# Designing an antibody against a plant ATP-dependent RNA helicase

A tyrosine in a loop is the landmark of this site on an ATP-dependent RNA helicase from flowering plants (Mesangiospermae). Nearby helices offer more tyrosines, a hydrophobic patch and a pair of glutamates. The binder is an antibody Fv.

Target sequence: MDGIKDLDLENMDEFQVRSIPPLLDGKDVFRVVGTHYSENVGFLVPAVELLYEQCFTPSDGTGVVIICPTRKLASQAHTVAQNLLKYHTQTLGLVGGGATRMEEAGDLVKGVNLLVATPRRLLYHLQNTKGFIYKSLKAVAASFFLRDP

Starting design: VH: DVQLQESGPSLVKPSQTLSLTCSVTGDSITRGLWSWIRKFPGNRLEYMGYVDHKGDTFYNPSLKSRISITRDTSKNQYYLDLNSVTTEDTATYYCANYIDKYWGQGTLVTVSA VL: DIVLTQSPATLSVTPGNSVSLSCRASQSVQYLLHWYQQKSHESPRLLIKYASVLQSGIPSRFSGSGSGTDFTLSINSVETEDFGMYFCQQLKNDPFTFGGGTKLEIK

Numbering runs sequentially along each chain, without an antibody numbering scheme. All structures and outcomes here come from computation, so they are plausible predictions that no measurement has confirmed.

At the start, heavy-chain Leu33 and Tyr50 lie against the loop tyrosine, target Tyr87, while heavy-chain Arg31 meets target Tyr52. The light chain covers the hydrophobic patch, and its Lys49 pairs with target Glu49. Each round modifies the current lead and is compared with it.

## Round 1: heavy-chain Tyr98Leu; light-chain Lys92Gly, Phe96Tyr

What happens when CDR-H3 and CDR-L3 change together?

Result: The modelled interaction gets much weaker. Heavy-chain Tyr98 only grazes target His88, as light-chain Phe96 does target Tyr87. The variant cannot be placed reliably, and those faint contacts do not explain why.

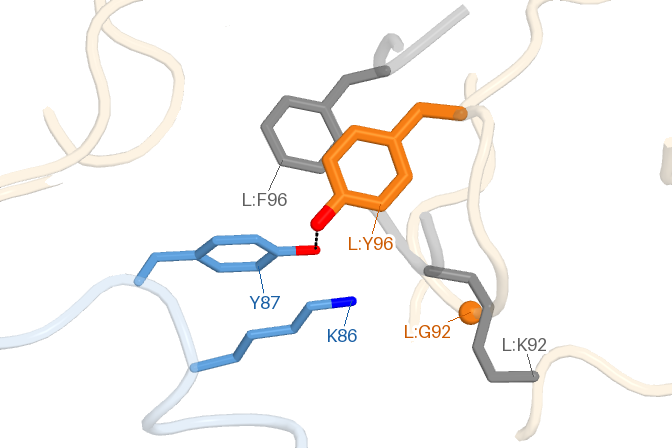
Light-chain Phe96Tyr and Lys92Gly near target Lys86 and Tyr87, with old side chains gray, new ones orange and target residues blue. Throughout, dashed lines are the polar contacts of just the one model drawn; the text counts only contacts that most of the models share.

## Round 2: heavy-chain Tyr98Arg; light-chain Gln30Thr

How does a positive charge in CDR-H3 fare alongside a shorter CDR-L1 residue?

Result: This is a better predicted binder and becomes the current lead. Heavy-chain Arg98 rests on target Tyr52 and forms a salt bridge with target Glu53. Light-chain Thr30 loses a faint contact with target Asn83, so the charge pairing is the likelier cause, though neither substitution is tested alone.

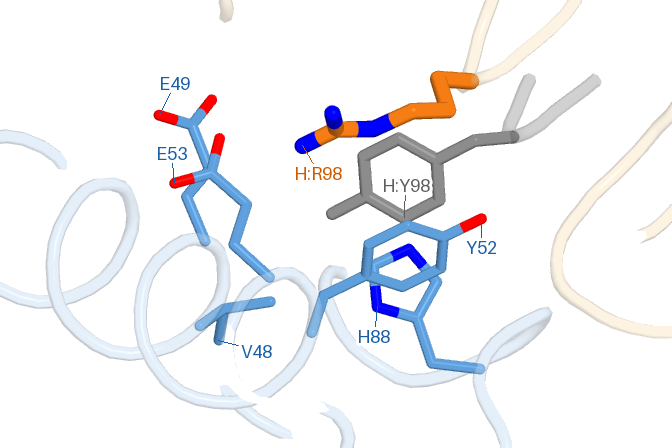
Heavy-chain Tyr98Arg near target Glu49, Tyr52, Glu53 and His88.

## Round 3: heavy-chain Gly32Asn, Asp52Leu; light-chain Asp94Asn

What if CDR-H1 gains a side chain while CDR-H2 and CDR-L3 lose negative charges?

Result: The variant comes out far behind in the prediction. In the current lead, heavy-chain Gly32 and target Tyr87 share a backbone hydrogen bond. Without a dependable new pose, its fate is unknown.

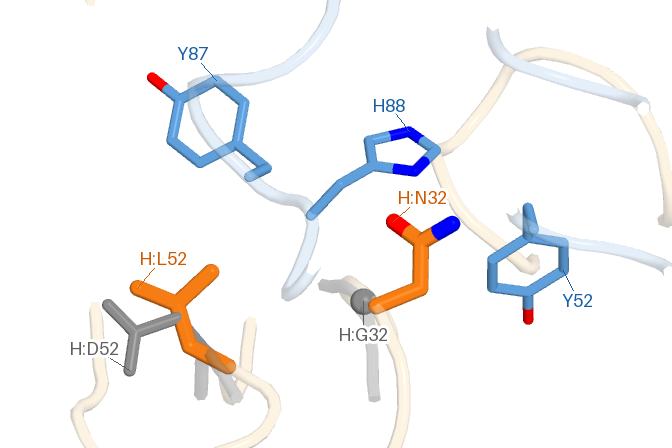
Heavy-chain Gly32Asn and Asp52Leu near target Tyr52, Tyr87 and His88.

## Round 4: heavy-chain Arg31Val, Gly32Ala, Arg98His

What follows from replacing arginines in CDR-H1 and CDR-H3, plus a glycine?

Result: These substitutions are expected to reduce affinity greatly, and no reliable pose emerges. Both arginines lie against target Tyr52, and shorter replacements may be unable to reproduce that packing or the salt bridge to target Glu53.

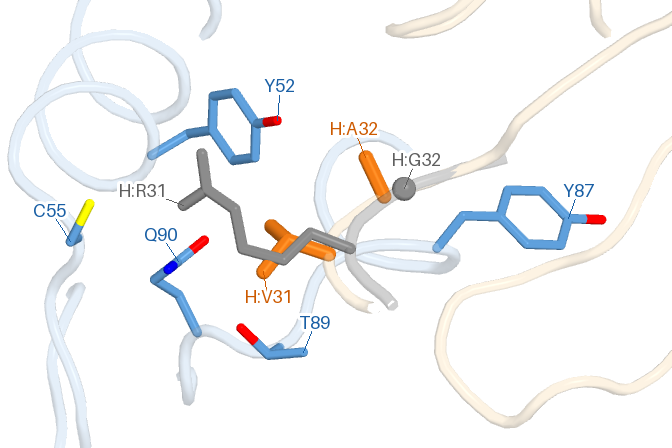
Heavy-chain Arg31Val and Gly32Ala near target Tyr52, Cys55 and Tyr87.

## Round 5: heavy-chain His53Phe; light-chain Leu54Arg, Gln55Asn

What does a nonpolar ring in CDR-H2 do, together with changes in CDR-L2?

Result: The modelled interaction gets stronger, and all three substitutions carry forward. Heavy-chain Phe53 gives up histidine's hydrogen bond to the target Tyr87 backbone but still covers target Tyr87 and Thr89, suggesting that packing matters more here. Neither new light-chain residue holds a steady contact, although light-chain Lys49 now leans on target Val45.

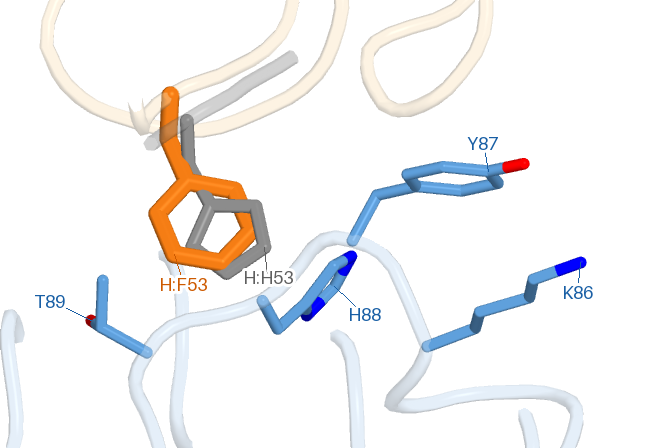
Heavy-chain His53Phe near target Tyr87, His88 and Thr89.

## Round 6: heavy-chain Gly32Ser; light-chain Tyr31Phe, Phe96His

What if CDR-H1 gains a hydroxyl, CDR-L1 loses one and CDR-L3 takes a histidine?

Result: The design is superior by the score and becomes the current lead. Light-chain Phe31 stays against target Tyr37, Val41 and Val80, trading a hydrogen bond to target Asn83 for packing on Asn83 and Leu84. A plain ring plausibly suits this largely hydrophobic patch. Heavy-chain Ser32 settles against target Tyr52, while light-chain His96 remains peripheral. The credit cannot be divided.

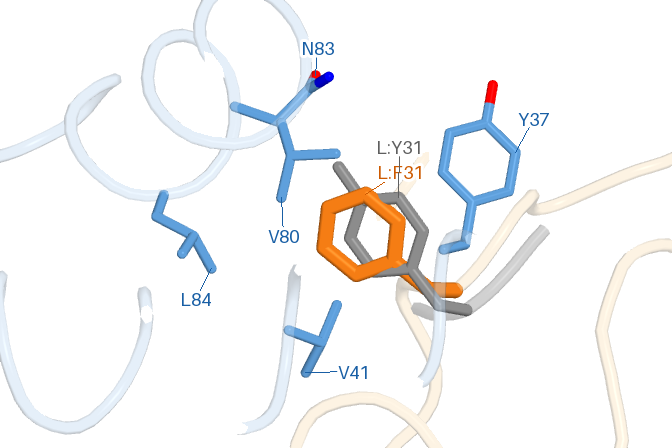
Light-chain Tyr31Phe near target Tyr37, Val41, Val80, Asn83 and Leu84.

## Round 7: heavy-chain Thr30Ala, Arg31Leu, Arg98Gly

How do smaller, uncharged residues fare in CDR-H1 and CDR-H3?

Result: They give a far poorer predicted binder. Heavy-chain Leu31 loses the hydrogen bonds to target Tyr52, and heavy-chain Gly98 loses the salt bridge to target Glu53. Heavy-chain Asp27 and Ser32 also stop packing on that tyrosine, suggesting that this whole edge loosens.

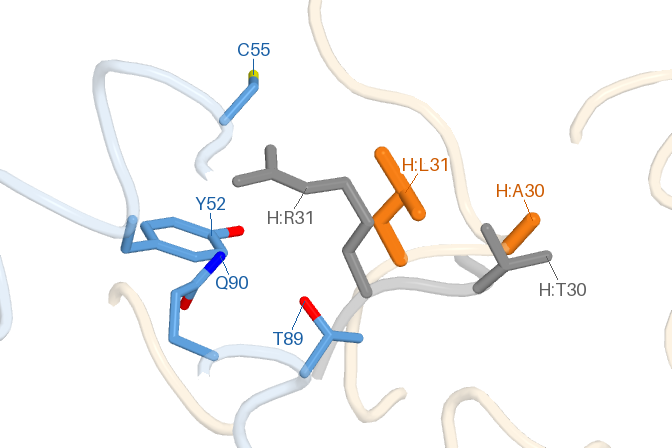
Heavy-chain Arg31Leu and Thr30Ala near target Tyr52, Cys55 and Thr89.

## Round 8: heavy-chain Leu33Thr, Tyr50His, Phe53Tyr

What does added polarity do in CDR-H1 and CDR-H2?

Result: The variant falls behind in the prediction. Heavy-chain Thr33 and Tyr53 keep their predecessors' contacts, but heavy-chain His50 no longer reaches target Tyr87. A less hydrophobic surround for that ring may be the cost.

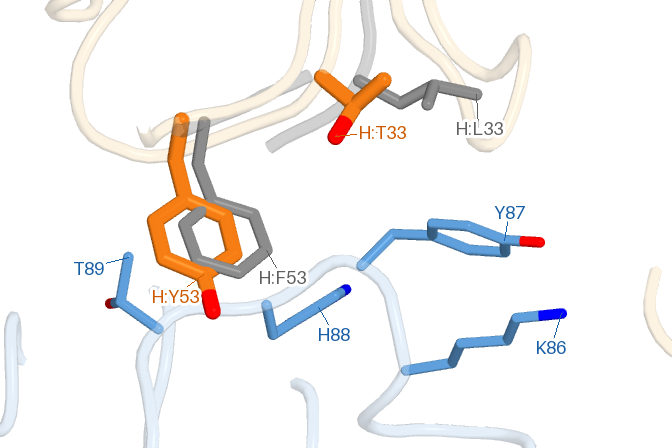
Heavy-chain Phe53Tyr and Leu33Thr near target Tyr87, His88 and Thr89.

## Round 9: heavy-chain Trp34Asn, Asp52Leu

What if CDR-H1 loses a tryptophan and CDR-H2 gains a leucine?

Result: Predicted binding is about the same, so the current lead stays. Target Tyr87 gains packing from heavy-chain Leu52 and hydrogen bonds from heavy-chain Ser32 and light-chain His96, but loses heavy-chain Tyr50. Gains and losses may cancel.

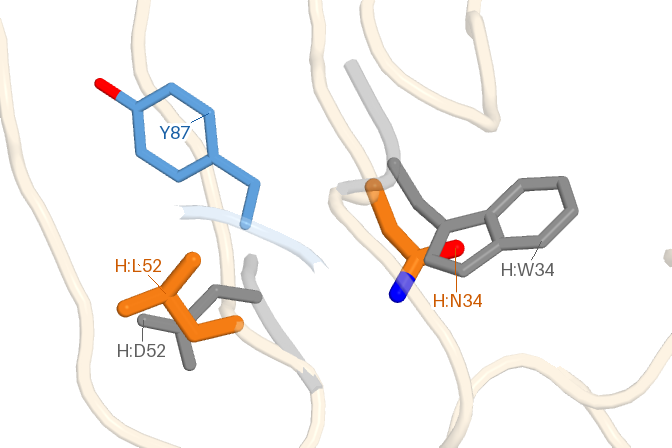
Heavy-chain Asp52Leu and Trp34Asn with target Tyr87.

## Round 10: heavy-chain Arg31Ile; light-chain Tyr50Met

How do nonpolar replacements fare in CDR-H1 and CDR-L2?

Result: The modelled interaction weakens sharply, leaving the pose uncertain. Isoleucine cannot make arginine's side-chain hydrogen bond to the target Tyr52 backbone, and methionine replaces a ring resting on target Val45 and Leu84. Either could matter.

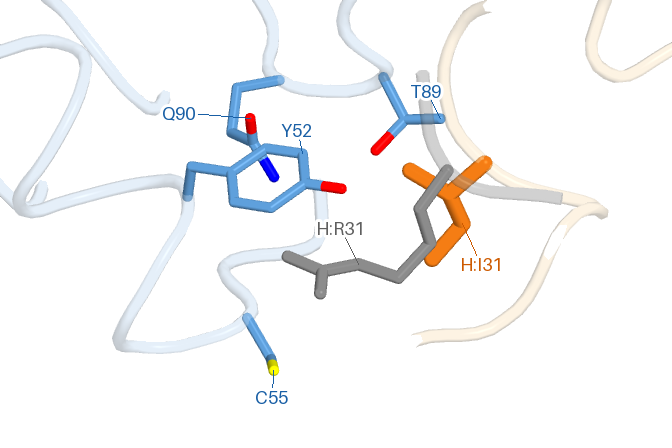
Heavy-chain Arg31Ile, overlaid on the earlier pose, near target Tyr52 and Cys55.

## Round 11: heavy-chain Phe53Asn; light-chain Tyr50Trp

What if CDR-H2 loses a ring while CDR-L2 gets a larger one?

Result: The pair is far inferior by the score. Heavy-chain Asn53 keeps target Thr89 but lets go of Tyr87 and His88. Light-chain Trp50 retains its partners, yet light-chain Lys49 and Val53 lose packing on target Val45 and Val41 respectively, perhaps through crowding.

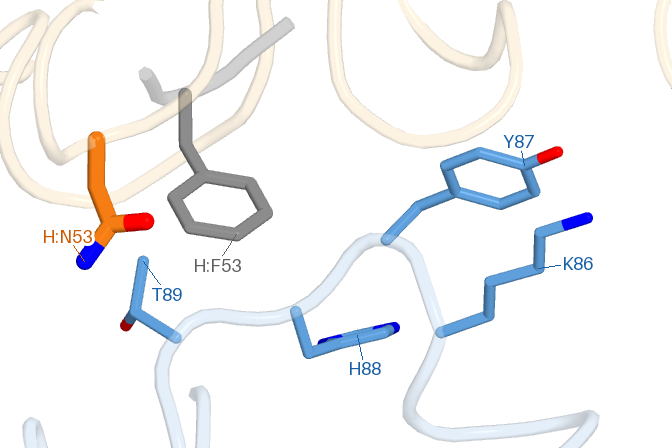
Heavy-chain Phe53Asn near target Tyr87, His88 and Thr89.

## Round 12: heavy-chain Arg31Asn, Ser32Phe; light-chain Tyr50Met

What comes of shifting bulk along CDR-H1, with methionine in CDR-L2?

Result: Expected affinity drops steeply, and the variant finds no trustworthy pose. Both original heavy-chain residues meet target Tyr52, so that region and the hydrophobic patch may be disturbed together.

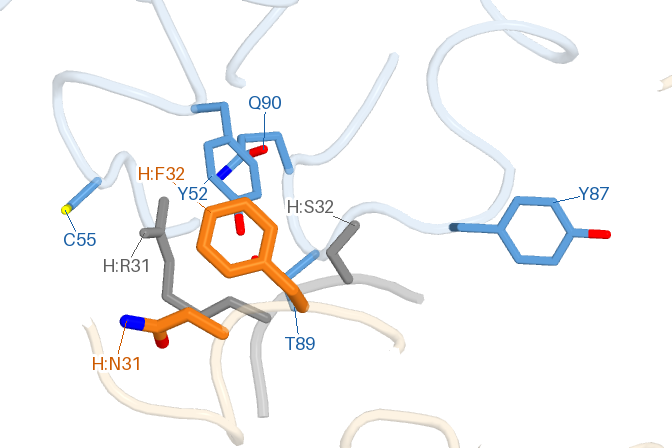
Heavy-chain Arg31Asn and Ser32Phe, overlaid on the earlier pose, near target Tyr52, Cys55 and Tyr87.

## Round 13: heavy-chain Arg98Trp, Ile99Glu; light-chain Phe31Lys

What happens when charges are rearranged across CDR-H3 and CDR-L1?

Result: This is a poorer predicted binder. Heavy-chain Trp98 lies against target Tyr87 and His88, abandoning the salt bridge. Heavy-chain Glu99 exchanges packing on target Tyr87 for probable repulsion from target Glu49. Light-chain Lys31 keeps only target Val41 from the patch the ring covered.

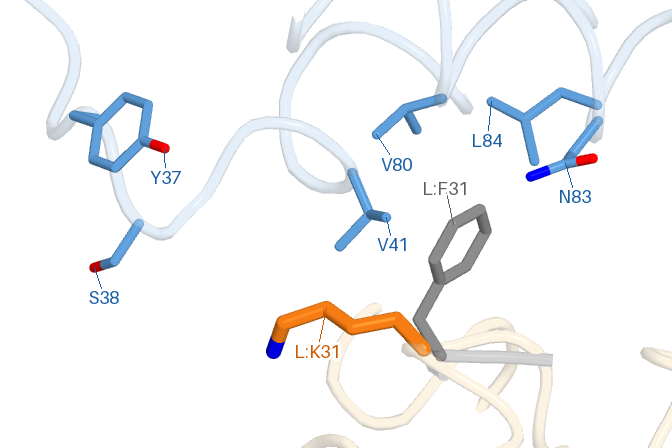
Light-chain Phe31Lys near target Tyr37, Val41, Val80 and Leu84.

## Round 14: heavy-chain Arg31Tyr; light-chain Phe31Thr, Val53Ser

How does a CDR-H1 ring combine with small polar residues in CDR-L1 and CDR-L2?

Result: The combination trails far behind in the prediction, with no credible placement. Both original light-chain residues cover target Val41 and its neighbours, so lost hydrophobic surface may compound the arginine's removal.

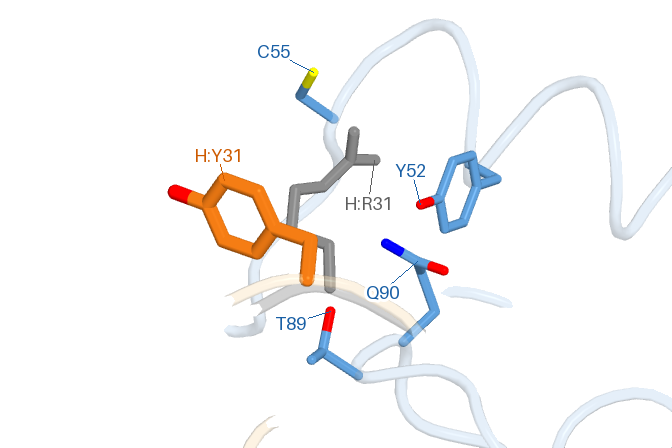
Heavy-chain Arg31Tyr, overlaid on the earlier pose, near target Tyr52 and Cys55.

## Round 15: heavy-chain Ile99Thr; light-chain Phe31Trp, Tyr50Arg

What if CDR-H3 gains polarity, CDR-L1 bulk and CDR-L2 charge?

Result: The modelled interaction becomes much weaker, and its geometry is unresolved. Arginine may be mismatched with nonpolar target Val45 and Leu84, and tryptophan may not fit where phenylalanine does.

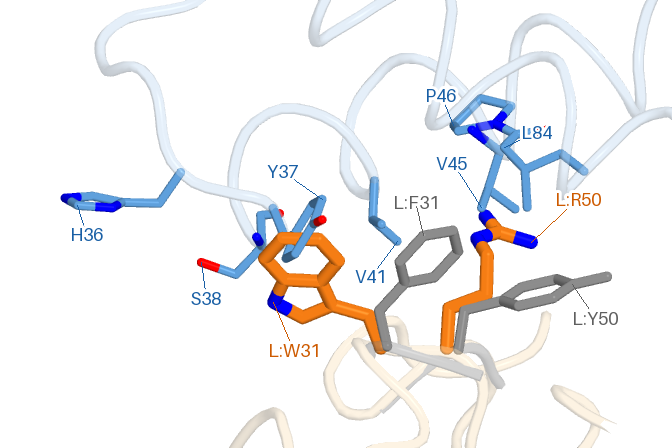
Light-chain Phe31Trp and Tyr50Arg, overlaid on the earlier pose, near target Tyr37, Val41, Val45 and Leu84.

## Round 16: heavy-chain Phe53Leu; light-chain Ser52Thr, Asp94Trp

How does leucine in CDR-H2 fare with larger residues in CDR-L2 and CDR-L3?

Result: The set is expected to reduce affinity severely, and no firm pose is found. It removes the ring covering target Tyr87 to Thr89 and enlarges residues that only skim the target. Lost packing and crowding are both possible causes.

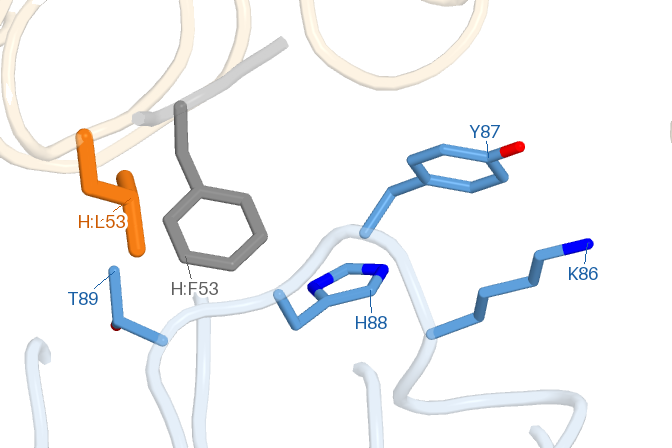
Heavy-chain Phe53Leu near target Tyr87, His88 and Thr89.

## Round 17: heavy-chain Ser32Asn, Ile99Val; light-chain His96Phe

What follows from an amide in CDR-H1, a shorter CDR-H3 side chain and phenylalanine's return to CDR-L3?

Result: The prediction is essentially level, and the current lead stays. Heavy-chain Asn32 adds a hydrogen bond to target His88. Light-chain Phe96 settles on target Tyr87 as heavy-chain Val99 withdraws, possibly an even trade.

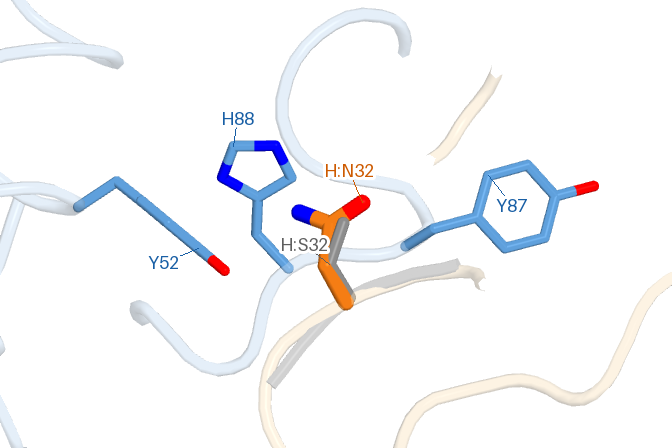
Heavy-chain Ser32Asn near target Tyr52, Tyr87 and His88.

## The final design

The best design comes from round 6 and is a far better predicted binder than the start, with a confidently modelled interface. It carries heavy-chain Gly32Ser, His53Phe and Tyr98Arg, and light-chain Gln30Thr, Tyr31Phe, Leu54Arg, Gln55Asn and Phe96His.

Final sequence: VH: DVQLQESGPSLVKPSQTLSLTCSVTGDSITRSLWSWIRKFPGNRLEYMGYVDFKGDTFYNPSLKSRISITRDTSKNQYYLDLNSVTTEDTATYYCANRIDKYWGQGTLVTVSA VL: DIVLTQSPATLSVTPGNSVSLSCRASQSVTFLLHWYQQKSHESPRLLIKYASVRNSGIPSRFSGSGSGTDFTLSINSVETEDFGMYFCQQLKNDPHTFGGGTKLEIK

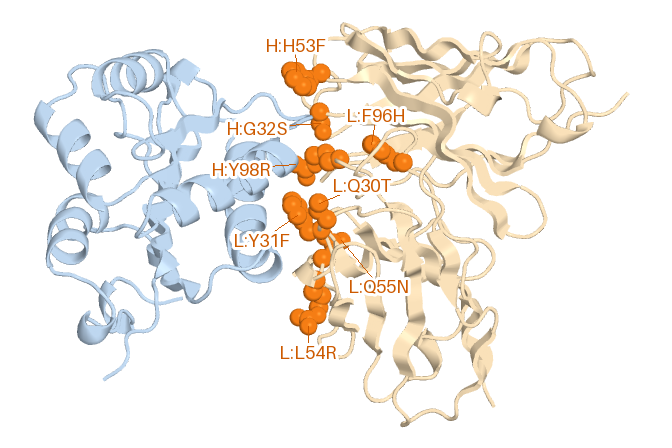
The final complex, with the target pale blue, the binder pale orange and side chains that differ from the start as orange spheres.

## What this target wants from a binder

Because substitutions arrive in groups, preferences at single positions are inferences. Around target Tyr52 and Glu53, the predictions favor arginine at heavy-chain positions 31 and 98, combining long packing surfaces with hydrogen bonds or a salt bridge. Serine or asparagine fits at heavy-chain position 32.

Around target Tyr87, they favor hydrophobic and aromatic cover from heavy-chain Leu33, Tyr50, Phe53 and Ile99. On the helical patch, they favor light-chain Phe31, Tyr50 and Val53, with framework Lys49 of that chain pairing with target Glu49.

The predictions argue against removing either arginine, dropping the ring at heavy-chain position 53, replacing light-chain Tyr50, putting charged or small polar residues over the hydrophobic patch, or placing an acid beside target Glu49.